# Mutational analysis of a nanobody designed against a Planctomycetota nucleotidyltransferase family protein

Target sequence, possibly one domain of the protein: MVTLNDVRSRRDKILEIAARHGASRVRIFGSVSRGTDTPSSDIDLLVYMAPDRSLLDRIALIRDLEDLLHSSVDVVNERALHPEIRDEVLAEAVEL

Starting nanobody (VHH), numbered sequentially rather than by an antibody scheme: EVQLVESGGGLVQAGGSLRLSCVASGIPVSALFAAWYRQPPGNERDWVATIMKTLIKYADSVKGRFTVSRDNAKNTLYLQMNSLEPEDTATYYCWDVKREIWGQGTLVTVSS

Here is the predicted structure of the unmutated complex.
């Protein structure tokens, strides 16, 4: 099981991997951020993908983070959220 | 691979109701972060609603008339549309927020 503290303990490496794939403003949201995670919970990350990066960059980011964290990771691109949803997700999300 | 297939569109009279379906494959619908969008003829796609785990939010234009729900047994996301108006005429799309994948769309025509 991966907790919020476990993810934060790898903050520097996560940010390094994110930057490699053009992702910034990395935040944790979902059940891990609320402390309601289960053993089968995905680690949900909210990122800002640079405009010149593709879906392939995000897939590669997910794979690298799963290798680092030994857990299922999903990445939501902040730009993919409708503005009215974005504020609610950001309010729930926590910084690394 | 994840696929989304919409259905349930058709012709309906103003004031009527219609339920759209989005059948997911490749992912349990309980894990799907999804949105409904619609594209009126000759216009851009407009946001209708988003469902992300327990977060559900609707566009003001449909709030109180449309409801999003899931049926885990059928692996299907629903959009229940009530009190339909001609302005609701559009092709409706289901969208996977995480994977940025669209369904093929289903046409809803609301006649006066």
């Amino acid at each position: 099981m991966v907790t919020l503290n476990d993810v934060r303990s790898r903050r520097d490496k996560i940010l390094e991997i994110a930057a490699r794939h053009g992702a910034s403003r990395v935040r944790i949201f979902g059940s891990v951020s609320r402390g309601t995670d289960t053993p089968s919970s995905d680690i949900d990350l909210l990122v800002y993908m640079a405009p010149d990066r593709s879906l392939l960059d995000r897939i590669a980011l997910i794979r690298d983070l799963e290798d680092l964290l030994h857990s299922s990771v999903d990445v939501v691109n902040e730009r993919a959220l409708h503005p009215e949803i974005r504020d609610e997700v950001l309010a729930e999300a926590v910084e690394l | 691979e994840v696929q989304l297939v919409e259905s349930g569109g058709g012709l309906v009279q103003a004031g009527g109701s219609l339920r759209l379906s989005c059948v997911a494959s490749g992912i349990p619908v309980s894990a799907l972060f999804a949105a409904w969008y619609r594209q009126p003829p000759g216009n851009e796609r407009d946001w209708v609603a988003t469902i992300m785990k327990t977060l559900i939010k609707y566009a003001d234009s449909v709030k109180g008339r449309f409801t999003v729900s899931r049926d885990n047994a059928k692996n299907t996301l629903y959009l229940q549309m009530n009190s339909l108006e001609p302005e609701d005429t559009a092709t409706y799309y289901c969208w996977d927020v995480k994977r940025e994948i669209w369904g093929q769309g289903t046409l809803v025509t609301v006649s006066s």

The binding site combines a hydrophobic surface (target F29, V76, A80, L81, I85 and V89) with charged borders: target D44, D74 and R58 on one side, and E84 and E88 on the other. The nanobody meets it with all three CDR loops and framework residue W47. All structures and outcomes here are model predictions, and experiments might show otherwise.

Mutations always refer to the nanobody. Each mutant is built on and compared with the current lead, initially the starting design.

## 1. L55->K + Y58->F

In CDR2, L55 packs against target E88, while Y58 makes no lasting contact. Relative to the current lead, predicted affinity is lowered. K55 forms a salt bridge with target E88, but nanobody M52 loses target F29 and V89. The new charge pair may not repay the disturbed hydrophobic packing.

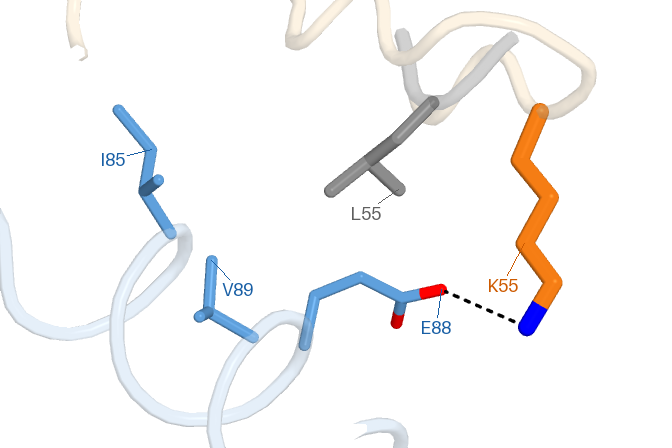
L55->K beside target I85, E88 and V89, with the old side chain gray, the new one orange and target residues blue. Only one of the repeated predictions is pictured each time, with dashes for its possible hydrogen bonds; the text counts only contacts that most of the models share.

## 2. F33->V + K53->P + Y58->V

F33 in CDR1 rests on target F29 and V76, K53 in CDR2 pairs with target D44, and Y58 has no steady partner. These mutations reduce modelled affinity. None of the new residues holds a contact. Valine is probably too short to replace the aromatic ring, and proline may also constrain CDR2.

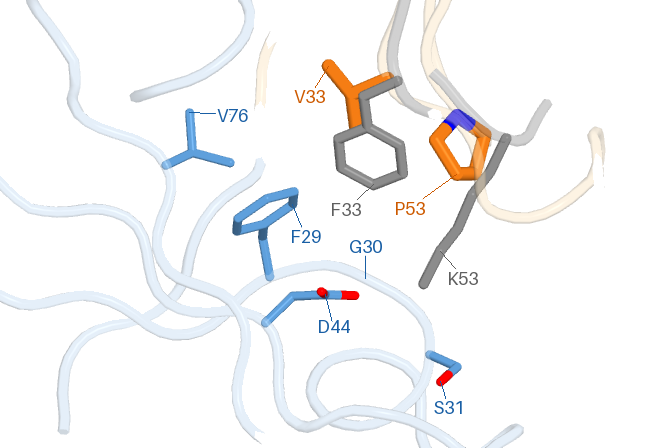
F33->V + K53->P with target F29, D44 and V76.

## 3. T50->V + W95->L + K98->H

T50 in CDR2 lies against target I85. In CDR3, W95 grazes target A80, while K98 forms salt bridges with target D44 and D74 and a backbone hydrogen bond to target R58. The mutant is predicted to grip the target far less well, and it has no reliable pose. Histidine, shorter and mostly uncharged, plausibly fails to satisfy the aspartates, although the other mutations may contribute.

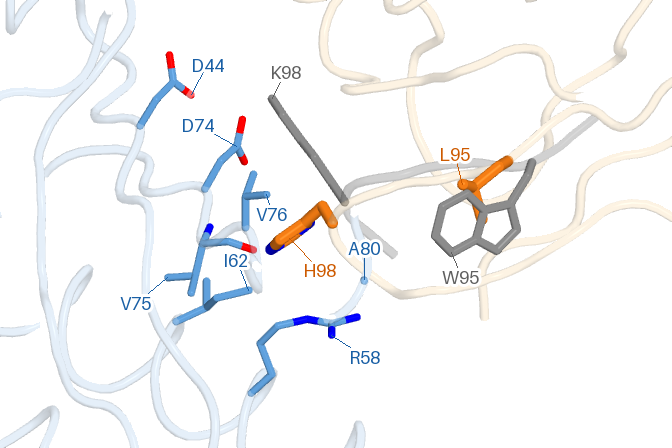
K98->H + W95->L with target D44, R58, D74 and A80.

## 4. T50->S + K98->L + R99->K

T50 contacts target I85, K98 engages both aspartates, and R99 in CDR3 brushes target L55, R58 and D74. The computed effect on binding is a large loss, with no dependable placement. Leucine offers the aspartates no charge, which seems a likelier cause than the two conservative changes.

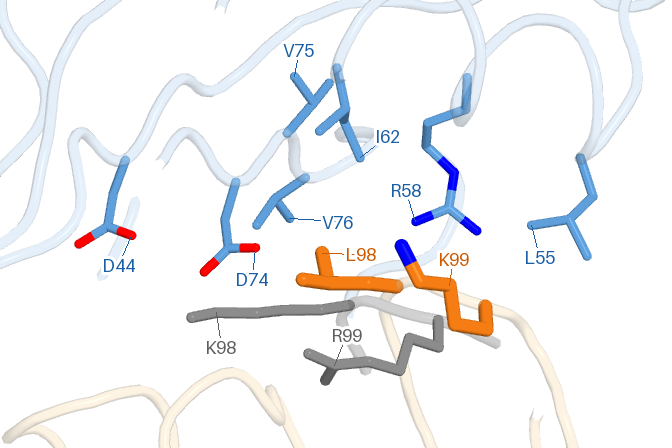
K98->L + R99->K with target D44, L55, R58 and D74.

## 5. K53->G + E100->K

K53 pairs with target D44, while E100 in CDR3 pairs with target R58 and packs against target A80. Predicted affinity falls sharply, and the model finds no convincing pose. Two salt bridges are removed, but the greater problem may be a positive charge introduced beside the target's arginine.

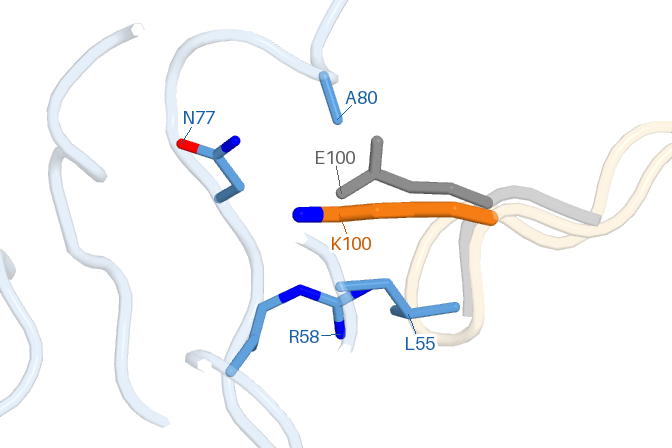
E100->K, overlaid on the current lead's pose, with target L55, R58, N77 and A80.

## 6. A31->S + K57->R

A31 in CDR1 has no steady contact. K57 in CDR2 lies along target E84 and I85 and pairs with E88. The mutations are about neutral for modelled affinity, so the lead is unchanged. R57 keeps the salt bridge and shifts its packing from target E84 to E88, consistent with either long cation serving here. Nanobody K98 loses its bridge to target D44.

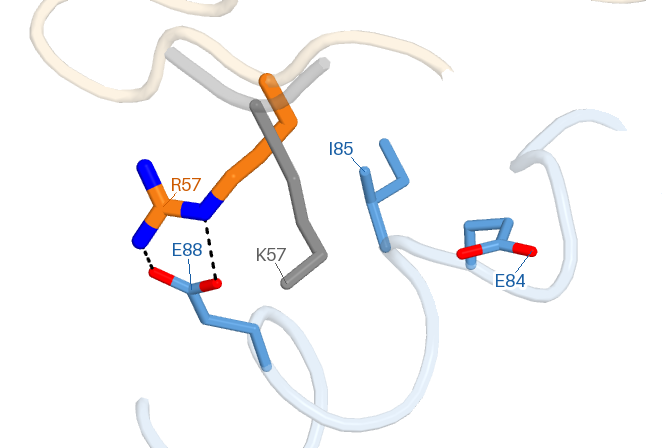
K57->R with target E84, I85 and E88.

## 7. T50->L + L55->Y + Y58->S

Within CDR2, T50 touches target I85, L55 touches target E88, and Y58 lacks a regular partner. This nanobody is expected to hold the target much more weakly, and it cannot be placed with confidence. Leucine may crowd the space that threonine fills against target I85, but the three mutations cannot be separated.

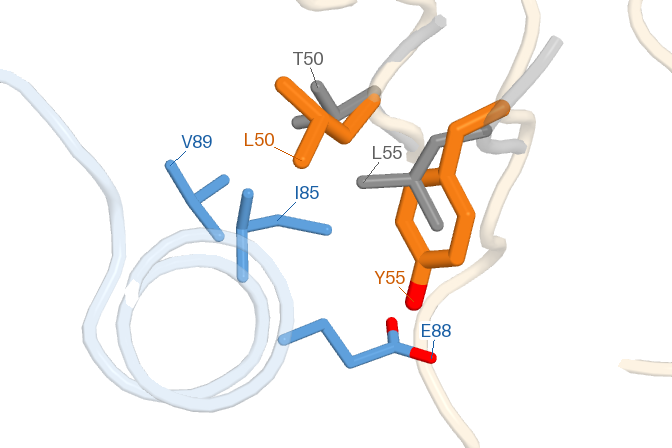
L55->Y + T50->L, overlaid on the current lead's pose, with target I85, E88 and V89.

## 8. W95->Y + V97->I

Both CDR3 residues make only glancing contacts, W95 with target A80 and V97 with target V76, A80 and L81. Computed binding is comparable to that of the current lead, which is retained. The larger I97 packs against target A80 and L81, while the salt bridges from nanobody K98 to target D44 and from nanobody E100 to target R58 disappear. These changes may offset each other.

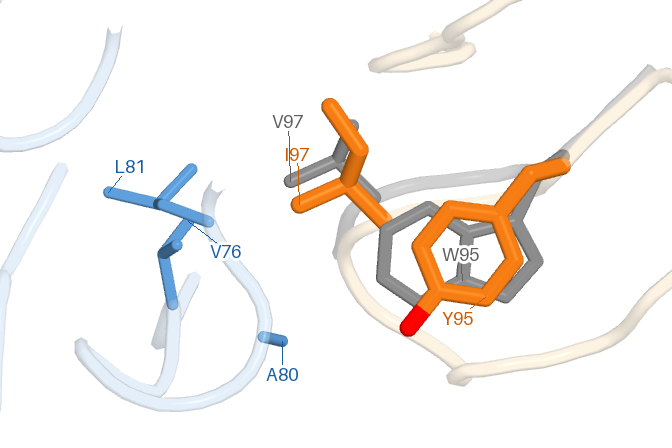
V97->I + W95->Y with target V76, A80 and L81.

## 9. L55->F + W95->R + K98->L

L55 lies on target E88, W95 skims target A80, and K98 bridges target D44 and D74. Predicted affinity is greatly lowered, and no trustworthy pose remains. As in mutant 4, leucine removes the charge facing the aspartates. Arginine in place of the hydrophobic W95 could add to the cost.

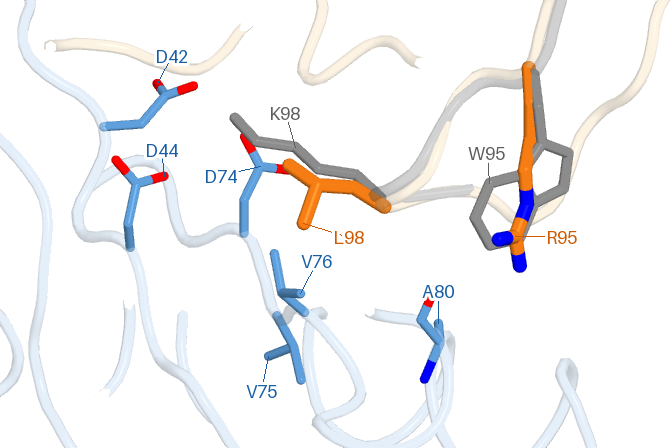
K98->L + W95->R, overlaid on the current lead's pose, with target D44, D74 and A80.

## 10. W95->S + V97->P

W95 and V97 sit near target A80, touching it only lightly. These mutations strongly reduce modelled affinity and leave the pose uncertain. Such slight contacts do not explain the loss. Since tyrosine and isoleucine are tolerated here, a plausible inference is that removing the ring or introducing proline distorts CDR3.

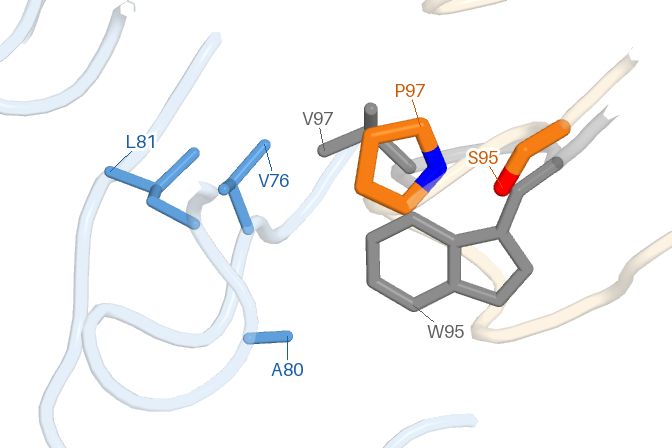
V97->P + W95->S with target V76, A80 and L81.

## 11. L55->F + R99->N

Nanobody L55 contacts target E88, and R99 lies loosely against target L55, R58 and D74. The predicted grip is about the same, and neither mutation is kept. F55 covers target I85 as well as E88, and N99 hydrogen-bonds to target R58. Possibly balancing these gains, nanobody M52, K98 and E100 lose target V89, D44 and R58, respectively.

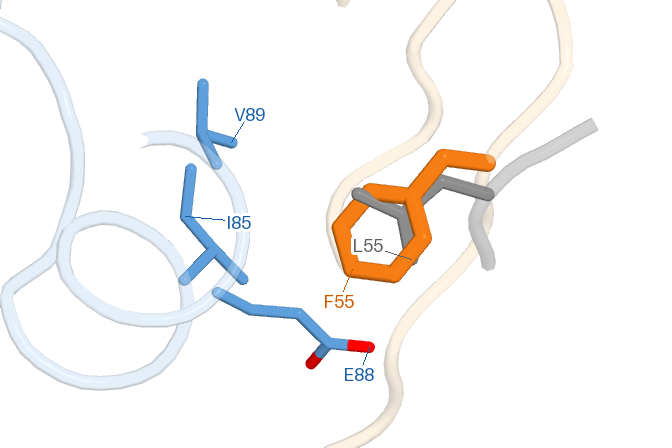
L55->F with target I85, E88 and V89.

## 12. T50->I + K98->N

T50 packs against target I85, and K98 ties CDR3 to target D44, D74 and R58. Computed binding is reduced, with no well-defined pose. Asparagine is polar but cannot form salt bridges, which may account for the decline. The bulkier I50 could also be responsible.

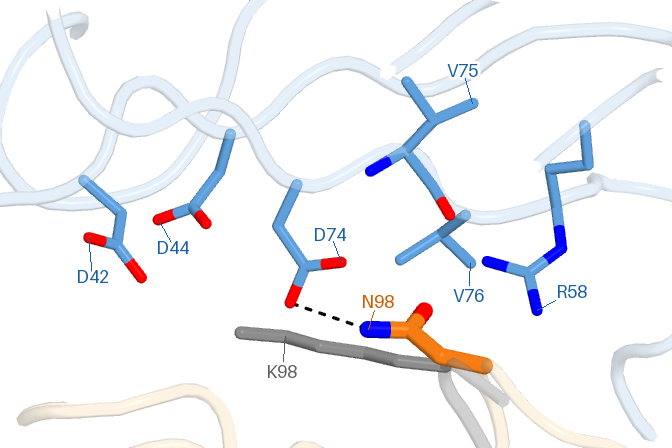
K98->N with target D44, R58 and D74.

## 13. K57->R + R99->Q

K57 pairs with target E88, whereas R99 only grazes target L55, R58 and D74. Predicted affinity is essentially unchanged, and the current lead stands. R57 preserves the salt bridge, and Q99 remains marginal. Together with mutant 11, this suggests that position 99 does not need a positive charge.

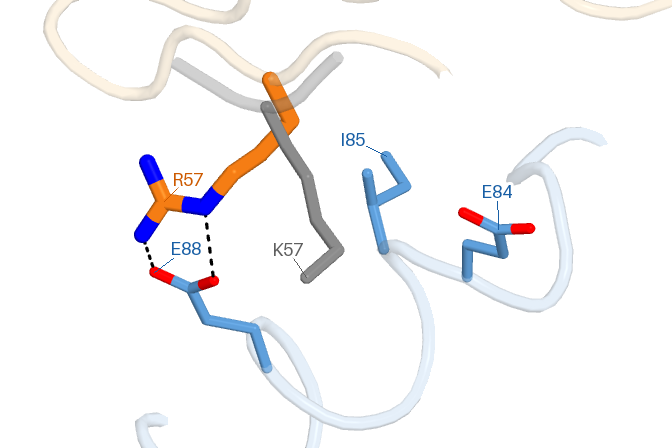
K57->R with target E84, I85 and E88.

## 14. F33->E + E100->T

F33 covers target F29 and V76, and E100 contacts target R58 and A80. The mutations greatly reduce modelled affinity, and no credible pose emerges. Placing a carboxylate on hydrophobic residues near target D44 is probably costly. Losing the bridge to target R58 is a weaker explanation, because mutants 8 and 11 tolerate its absence.

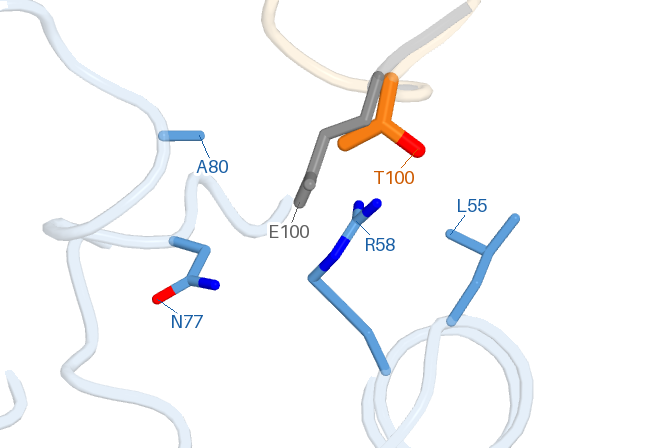
E100->T, overlaid on the current lead's pose, with target L55, R58, N77 and A80.

## 15. L55->Y + K98->N

L55 rests on target E88, while K98 pairs with target D44 and D74. The mutant is predicted to hold the target less well. Y55 packs against target I85 instead. N98 retains the backbone hydrogen bond to target R58 but loses both salt bridges, suggesting that the side-chain charge matters in its own right. Nanobody F33 also loses target F29.

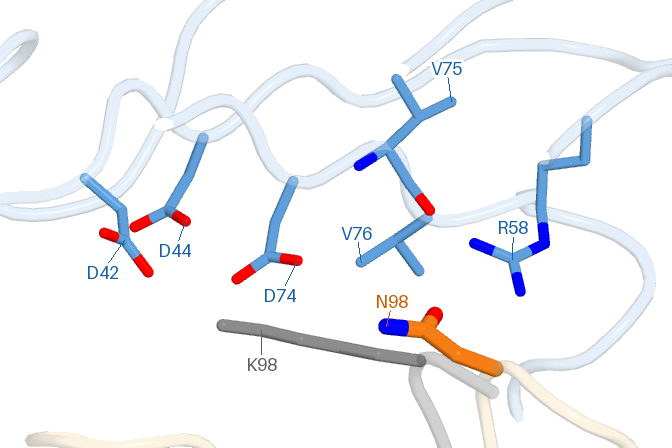
K98->N with target D44, R58 and D74.

## 16. K98->A + E100->Y

K98 and E100 supply the salt bridges of CDR3, to the target's aspartates and R58 respectively. The computed effect is a large loss of binding, without a reliable pose. Removing the lysine is again a likely cause, although tyrosine may also fit poorly between target R58 and A80.

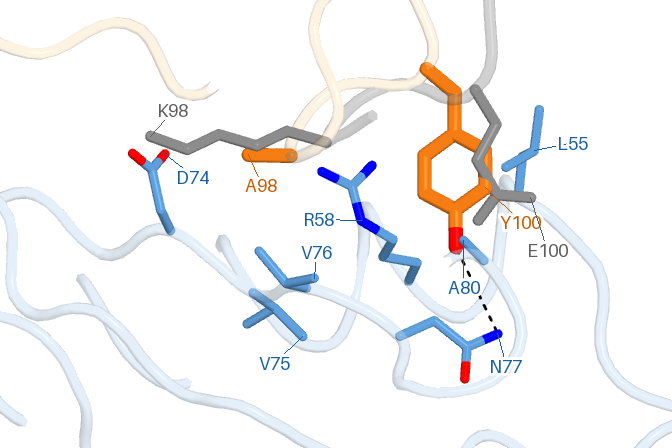
K98->A + E100->Y with target R58, D74 and A80.

## 17. A31->S + K53->G + L55->F

A31 has no lasting partner, K53 pairs with target D44, and L55 touches target E88. Predicted affinity is raised, and this mutant becomes the current lead. F55 spreads across target I85, E88 and V89, S31 grazes target D42, and framework Y37 reaches target H82. G53 makes no steady contact, and nanobody E100 loses its bridge to target R58.

Broader aromatic packing is a plausible source of the gain, but L55->F brings no improvement in mutant 11, so the combination may matter. The tolerance of G53 also points to E100->K as the main liability in mutant 5.

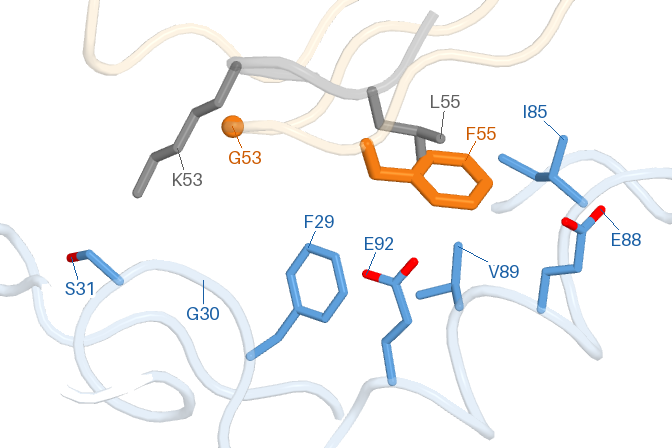
L55->F + K53->G with target F29, I85, E88 and V89.

## 18. S31->G + M52->L

In the new lead, S31 brushes target D42, while M52 in CDR2 packs against target F29, L81 and V89. The mutations sharply reduce modelled affinity. L52 retains only target F29, G31 skims target D74, and nanobody K98 loses target D44. Branched leucine probably lacks methionine's reach across this hydrophobic patch, though glycine may also loosen CDR1.

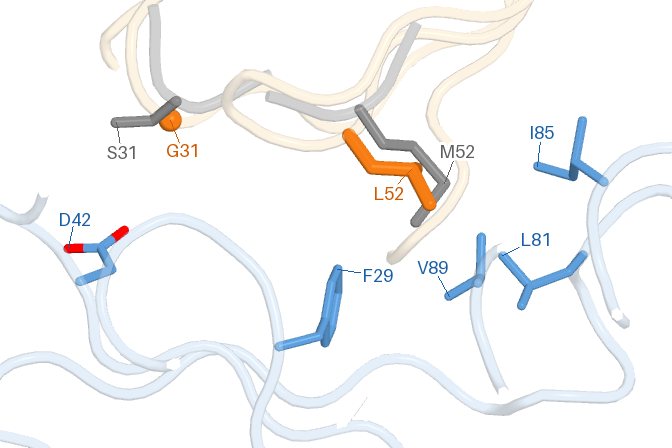
M52->L + S31->G with target F29, D42, L81 and V89.

## 19. K57->R + V97->I

K57 lies on target I85 and pairs with E88, while V97 lightly touches target V76, A80 and L81. The nanobody is predicted to grip the target better, and both mutations are carried forward. R57 adds packing against target E88 to its salt bridge, and I97 settles on target A80. Nanobody F55 now reaches target E92, and K98 contacts target V76. Both mutations appear in earlier neutral mutants, so their benefit may depend on each other or on the changes from mutant 17.

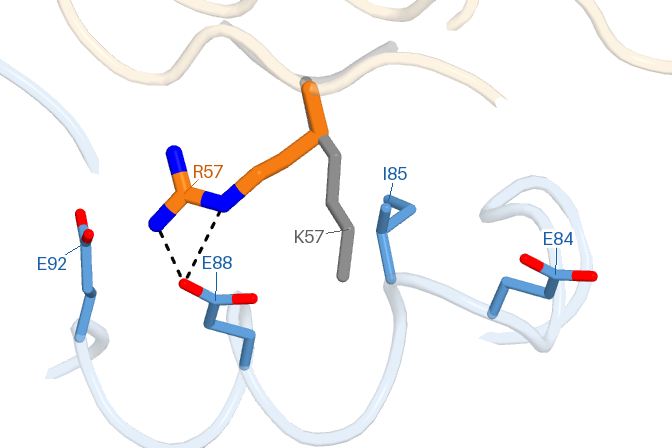
K57->R with target E84, I85, E88 and E92.

## The resulting design and the preferences of the target

The best design is mutant 19, which carries A31->S + K53->G + L55->F + K57->R + V97->I. It is predicted to bind far better than the starting nanobody, with moderate confidence in the modelled interface.

Its sequence is: EVQLVESGGGLVQAGGSLRLSCVASGIPVSSLFAAWYRQPPGNERDWVATIMGTFIRYADSVKGRFTVSRDNAKNTLYLQMNSLEPEDTATYYCWDIKREIWGQGTLVTVSS

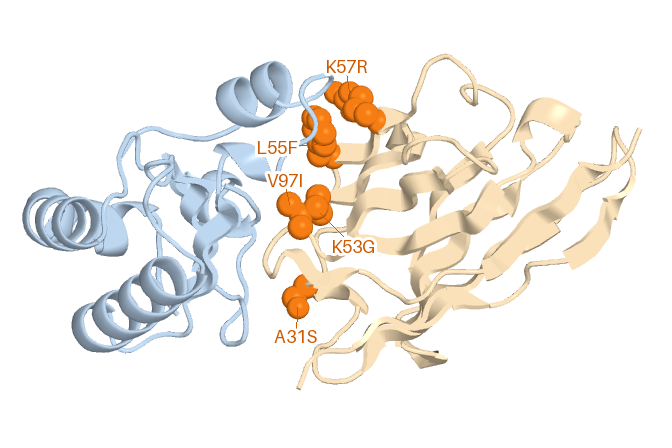
The final complex, with the target pale blue, the nanobody pale orange and the side chains that differ from the start as orange spheres.

The predictions favor a long cation at nanobody position 98, where lysine in this design pairs with target D42, D44 and D74. Every mutant lacking it fares worse, though none changes it alone. They also favor hydrophobic coverage, with aromatic F33 on target F29 and V76, flexible M52 across target F29, L81 and V89, and I97 on target A80. Along the helix bearing target I85 and E88, the preferred combination is a small T50, a broad nonpolar F55 and a positively charged R57. Framework Y37 and W47 cover target H82.

Glycine is acceptable at nanobody position 53, and neutral polar residues at 99. The predictions argue against shrinking or charging F33, replacing T50 or M52, reversing the charge of E100, or combining the loss of the ring at 95 with proline at 97. Because all these mutations occur in combinations, each individual preference remains an inference.